The target is an ABM domain-containing protein.

Target sequence: MAYSLVVRFTARDAAAAAAFDHLAAETLEGIKASEPGTLVYVSHTPVDEPTVRVFYELYEDREAFLQHEEQPHVKRFLTERGQHLIQTEVTFLDEVVGKRPSSARER

Starting nanobody, numbered sequentially along the chain: EVQLVESGGGLVKPGGSLRLSCAASGFTFSKYAMFWFRQAPGKEREFVSIISKNGIIHYADSVKGRFTISRDNAKNSLYLQMNSLRAEDTAVYYCVTHDGSYVSNTVYWGQGTLVTVSS

Computed backbone of the complex, before any changes:
Amino acid sequence: MAYSLVVRFTARDAAAAAAFDHLAAETLEGIKASEPGTLVYVSHTPVDEPTVRVFYELYEDREAFLQHEEQPHVKRFLTERGQHLIQTEVTFLDEVVGKRPSSARER
Amino acid sequence: EVQLVESGGGLVKPGGSLRLSCAASGFTFSKYAMFWFRQAPGKEREFVSIISKNGIIHYADSVKGRFTISRDNAKNSLYLQMNSLRAEDTAVYYCVTHDGSYVSNTVYWGQGTLVTVSS
């Protein structure tokens, strides 16, 4: 039962967007180190919207998402992000069909 | 109404120690991650430390090994023990909490307590 969402962030200006990216990069280091159940966590810039970031997030299941929410690096992100942003929009998604990463067993 | 009230700031010489306290009210303290942030004059607010509801602790690299965060859920209190203080630690220190969900944008800040590290 994969658990996924999209988050659209609108930063105040270009400097705020850069600061937000730095915070997200620091958060991602913690995700890589401590969250095997977080399968995809990627920030995108929509074409022609330089102050917007669209995150796609995929978790192994709902429990993996709850564990992600409780991580100190995630709590820090949720607390600090607002100083850079004018809007945050979260859309939770139900999978209909897809090809997606699974846990690696080799390498 | 959520209230966060910091105390314990003051003037201290380099190498000295201070212990900050934050009295919390208006929410179920034990259910929330608690933070210390700081803001030096002319600079943006900077993360210092977090303690989760389950006691998991992170520090900013600049304070690791010198500062210790702790909480006492029975007293609704958050603490920061600051040792080996440096001039760069001069800032207003804020007790902070977030209301906890991925969709929430509400961050609660205390009024702050001033720490000055000077000869």

All structures and binding outcomes here are computed predictions, not experimental measurements.

## Design 1: H58Y

For H58Y, we'd expect weaker binding than for the starting design, which remains the incumbent. His58, in the binder's CDR2, rests on target Pro72. With tyrosine there is no reliable model of the complex, so poor accommodation of the larger ring is only a guess.

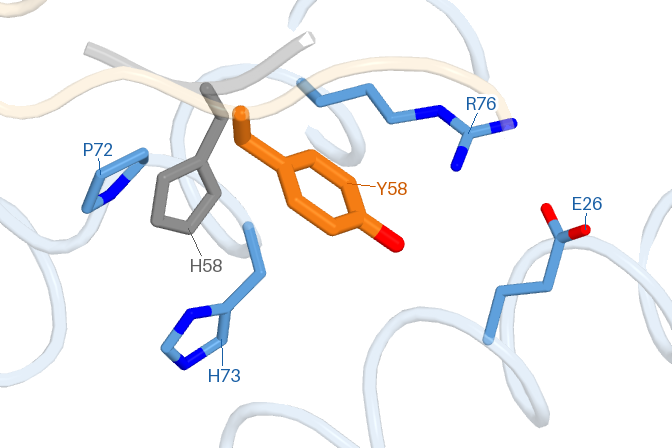
H58Y, with the old side chain gray, the new one orange, and target Glu26, Pro72, His73 and Arg76 blue. Each close-up shows one of several predicted models, with close polar atoms joined by dashes; the text goes by what most predictions agree on, which may be fewer bonds.

## Design 2: H98I

The predicted effect of H98I on binding is strongly favorable, and this design becomes the incumbent. In CDR3, His98 lies against target Leu78 and Thr79 and hydrogen-bonds to the Leu78 backbone. Isoleucine keeps only the Leu78 packing, while binder Ala33 loosens its contact with target Lys75. Since contacts are lost, the gain presumably reflects a better match between an aliphatic side chain and the leucine.

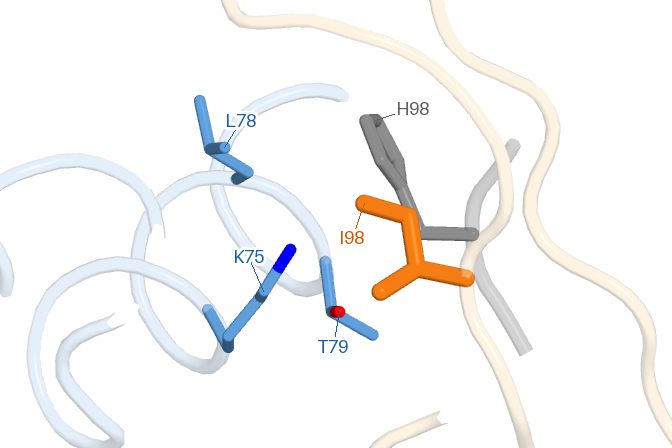
H98I beside target Lys75, Leu78 and Thr79.

## Design 3: V96Y

Carrying V96Y, the nanobody is predicted to bind far more weakly than the incumbent. Val96, at the base of CDR3, only grazes target Thr79. The variant cannot be placed with confidence; perhaps tyrosine crowds the interface or disturbs the loop.

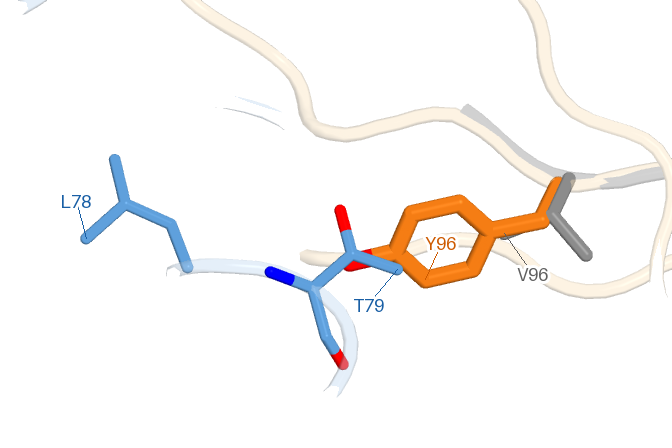
V96Y laid onto the incumbent's pose, near target Leu78 and Thr79.

## Design 4: N105S

N105S leaves modelled binding about level with the incumbent's and is not kept. Asn105 in CDR3 brushes target Leu78 and Arg81, and serine brushes only Leu78. Such glancing contacts seem to matter little.

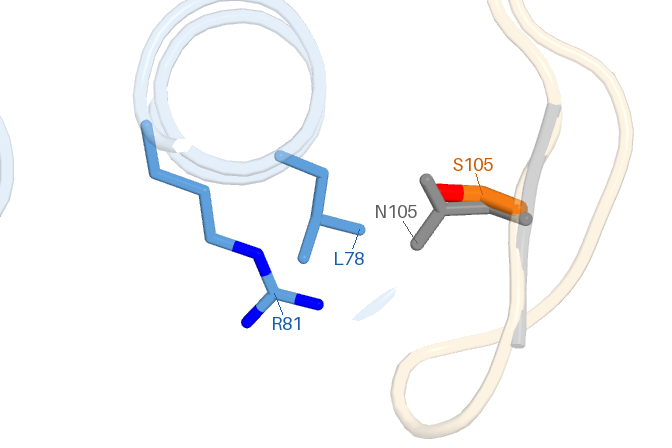
N105S near target Leu78 and Arg81.

## Design 5: S101Y

There is reason to expect that S101Y weakens binding, so serine stays. Ser101 in CDR3 hardly reaches target Glu69, whereas tyrosine packs against it and hydrogen-bonds to target Glu70. The added contacts don't explain the loss, though a bulky ring might strain this part of the loop.

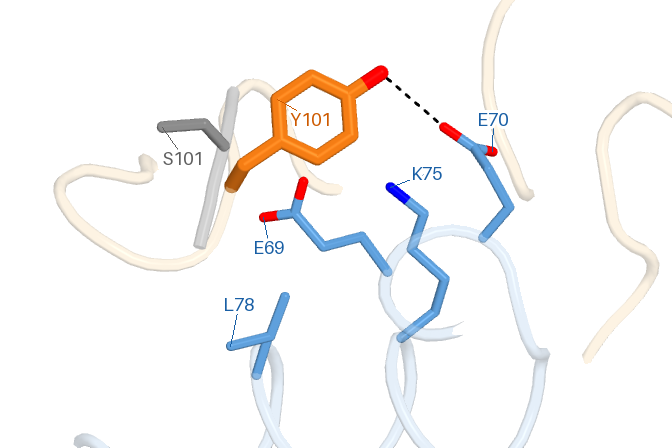
S101Y with target Glu69, Glu70, Lys75 and Leu78.

## Design 6: V107Q

With V107Q, we'd expect much weaker binding than the incumbent's. Val107 in CDR3 sits against target Thr79. Glutamine keeps that contact and adds a hydrogen bond to the Thr79 backbone, and binder Phe47 picks up target Glu80. Plausibly the new bond fails to repay the cost of stripping water from an amide.

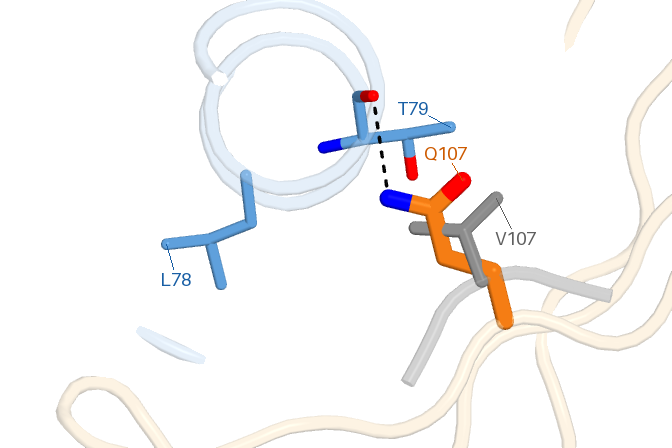
V107Q beside target Leu78 and Thr79.

## Design 7: Y102K

The computed effect of Y102K on binding is strongly unfavorable. Tyr102 in CDR3 nestles among target Leu5, Glu57, Phe65, His68, Glu69 and Leu78. Its side chain hydrogen-bonds to Glu57 and His68, and its backbone to target Glu69 and Arg81. Lysine yields no dependable pose, suggesting that a flexible cation cannot replace the ring, even with glutamates nearby.

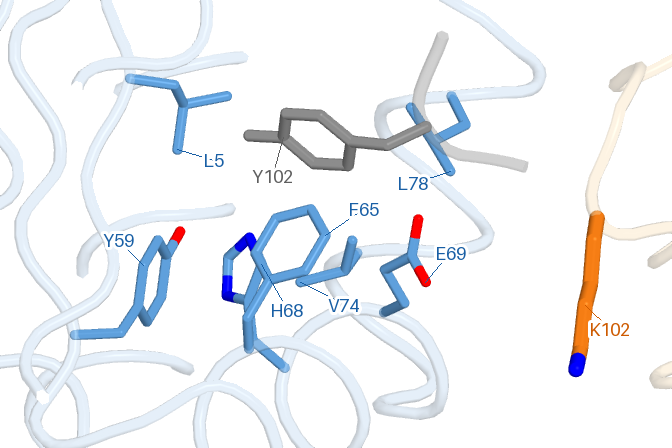
Y102K laid onto the incumbent's pose, among target Leu5, Tyr59, Phe65, His68, Glu69, Val74 and Leu78.

## Design 8: H58L

Carrying H58L, the nanobody is predicted to be a stronger binder, and the substitution joins H98I in the incumbent. Leucine keeps histidine's contact with target Pro72 and also reaches His73. Given the tyrosine result, this helical patch appears to suit a pliable aliphatic side chain better than a flat ring.

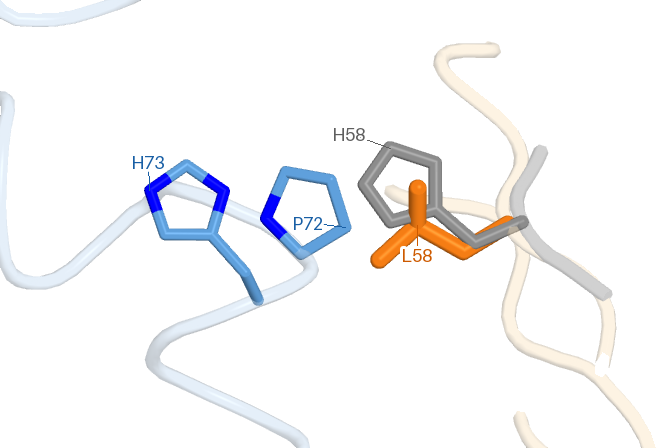
H58L beside target Pro72 and His73.

## Design 9: A33W

A33W gives a looser predicted binder than the incumbent. Ala33 in CDR1 just skims target Lys75, while tryptophan spreads over Glu70, Gln71, Pro72 and Lys75 and hydrogen-bonds to Glu70. The larger footprint does not help, and the contacts don't reveal why.

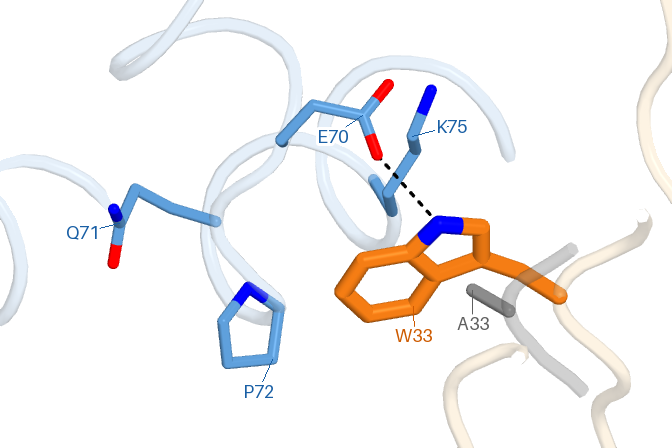
A33W with target Glu70, Gln71, Pro72 and Lys75.

## Design 10: I98W

There is reason to expect that I98W greatly weakens binding. Binder Ile98 leans on target Leu78, but tryptophan gives no trustworthy placement. The indole may be too large for the space beside the helix.

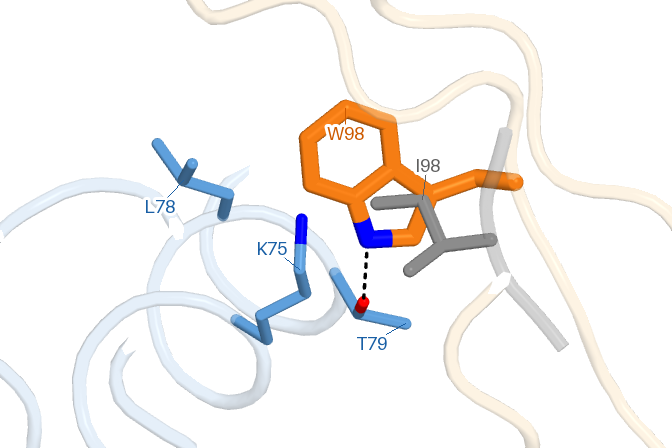
I98W near target Lys75, Leu78 and Thr79.

## Design 11: Y102I

For Y102I, we'd expect binding far below the incumbent's. Binder Tyr102 fills a pocket between the target's strands and helices and hydrogen-bonds to Glu57; with isoleucine, the binding geometry is uncertain. Hydrophobicity alone is apparently insufficient without tyrosine's reach and polar tip.

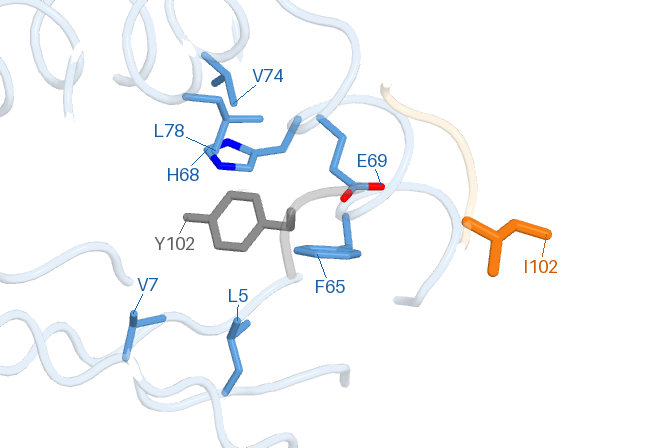
Y102I laid onto the incumbent's pose, among target Leu5, Val7, Phe65, His68, Glu69, Val74 and Leu78.

## Design 12: I98Y

The predicted effect of I98Y on binding is highly unfavorable, so isoleucine stays. Both side chains meet target Leu78, so the contacts don't distinguish them. Histidine, tryptophan and tyrosine all trail isoleucine by a wide margin, which points to a preference for a compact aliphatic shape.

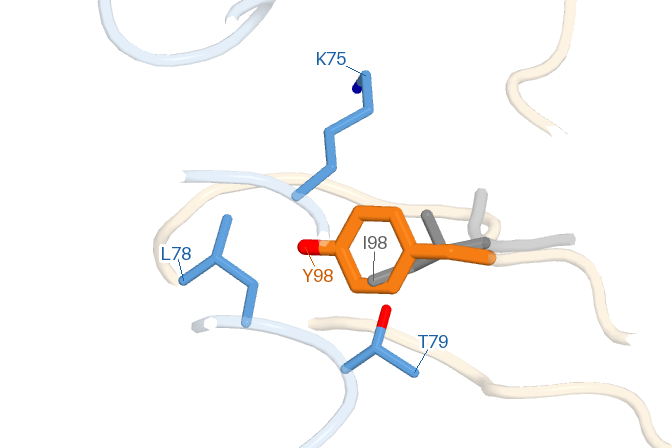
I98Y beside target Lys75, Leu78 and Thr79.

## Design 13: I50S

Carrying I50S, the nanobody is expected to bind much more weakly than the incumbent. Ile50 in CDR2 covers target Pro72 and Lys75, and serine produces no convincing complex. A small polar group is probably a poor partner for the proline ring and the lysine's hydrocarbon stem.

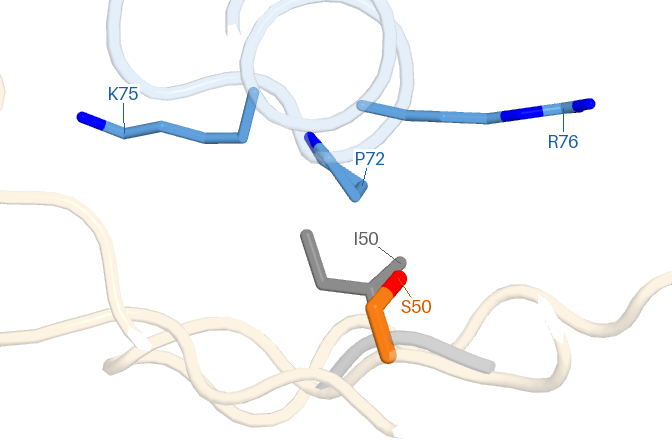
I50S laid onto the incumbent's pose, near target Pro72, Lys75 and Arg76.

## Design 14: I50A

I50A loosens modelled binding relative to the incumbent. Alanine gives up target Pro72 and Lys75 and holds no lasting contact. Binder Ala33 gains Lys75, but binder Phe35 and Val103 lose target Thr79 and Val90, respectively. With serine also losing, nonpolar bulk seems necessary here, perhaps to seat the wider interface.

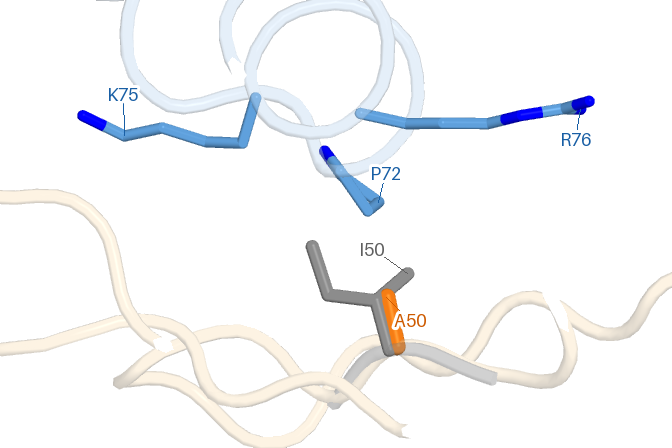
I50A near target Pro72, Lys75 and Arg76.

## Design 15: S101G

There is reason to expect that S101G strengthens binding, and it joins H98I and H58L in the incumbent. Serine grazes target Glu69; glycine lightly touches Glu69, Leu78 and Arg81, and the neighboring binder Tyr102 now reaches target Val7. Glycine's backbone freedom may let that ring settle into its pocket, which would also fit the loss with bulky S101Y.

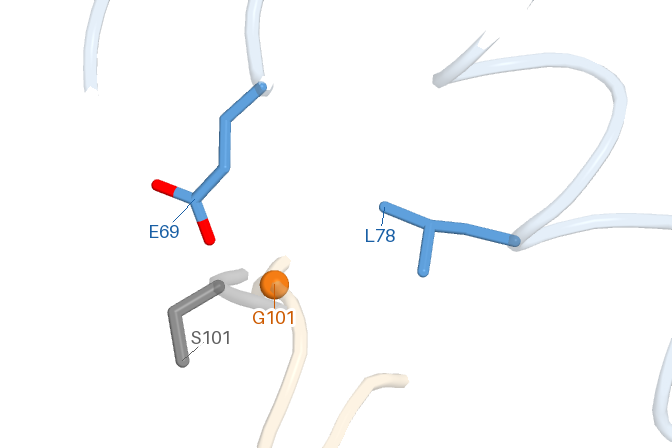
S101G near target Glu69 and Leu78.

## Design 16: Y102T

For Y102T, we'd expect far weaker binding than the incumbent's. Binder Tyr102 spans the pocket and hydrogen-bonds to target Glu57 and His68, whereas threonine leaves the complex poorly defined. Its hydroxyl is presumably on too short a stalk and, like lysine and isoleucine, it offers no ring.

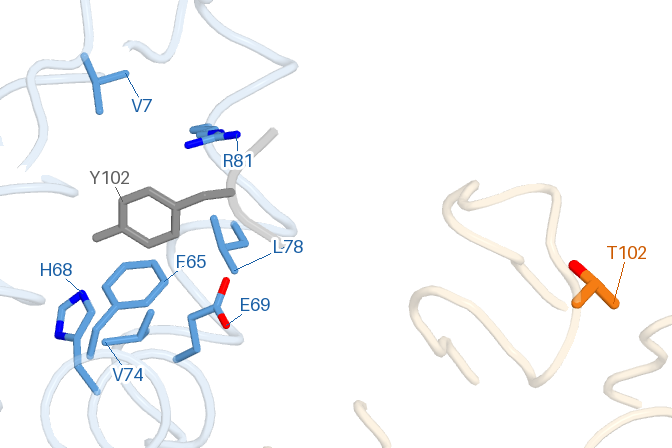
Y102T laid onto the incumbent's pose, among target Val7, Phe65, His68, Glu69, Val74, Leu78 and Arg81.

## Design 17: S52H

The computed effect of S52H on binding is unfavorable, and the incumbent stands. Ser52 in CDR2 scarcely meets target Glu70; histidine hydrogen-bonds to that residue's backbone and rests on target Pro72. Elsewhere, binder Glu44 gains a salt bridge to target Arg12, and binder Arg45 a backbone hydrogen bond to target Gln83. These distant changes hint at a shifted pose but don't explain the loss.

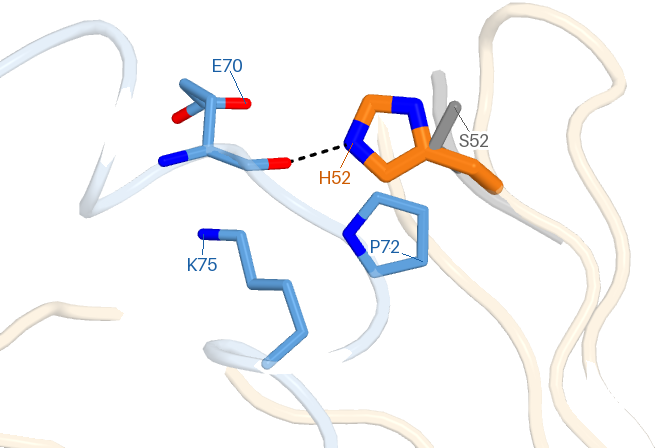
S52H with target Glu70, Pro72 and Lys75.

## What the target wants

The best design overall carries H58L, H98I and S101G, and is predicted to bind far better than the start.

Its sequence: EVQLVESGGGLVKPGGSLRLSCAASGFTFSKYAMFWFRQAPGKEREFVSIISKNGIILYADSVKGRFTISRDNAKNSLYLQMNSLRAEDTAVYYCVTIDGGYVSNTVYWGQGTLVTVSS

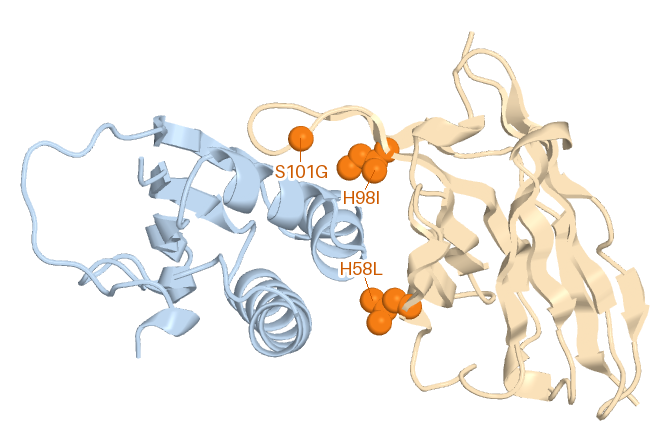
The final complex, with the target pale blue, the binder pale orange, and H58L, H98I and S101G as orange spheres.

The predictions favor tyrosine at binder position 102, with its ring in the pocket lined by target Leu5, Val7, Phe65 and Leu78 and its hydroxyl bonded to Glu57 and His68. On either side, glycine is the best residue tried at 101, and Val103 covers target Val90 and Phe92.

Along the target's helical face, they favor aliphatic binder side chains: Ile50 on Pro72 and Lys75, Leu58 on Pro72 and His73, Ile98 on Leu78 and Thr79, and Val107 on Thr79. Binder Phe35, Phe37, Phe47 and Ile56 extend this nonpolar surface, and Lys53 forms a salt bridge with target Glu70, although no substitution tests these residues or Val103.

The predictions disfavor replacing binder Tyr102, shrinking Ile50, putting rings at 58 or 98, placing glutamine at 107, or adding aromatic bulk at 33, 52, 96 or 101. Several designs gain hydrogen bonds and still lose predicted affinity, so side chains of the appropriate size and shape appear to matter more here than extra contacts.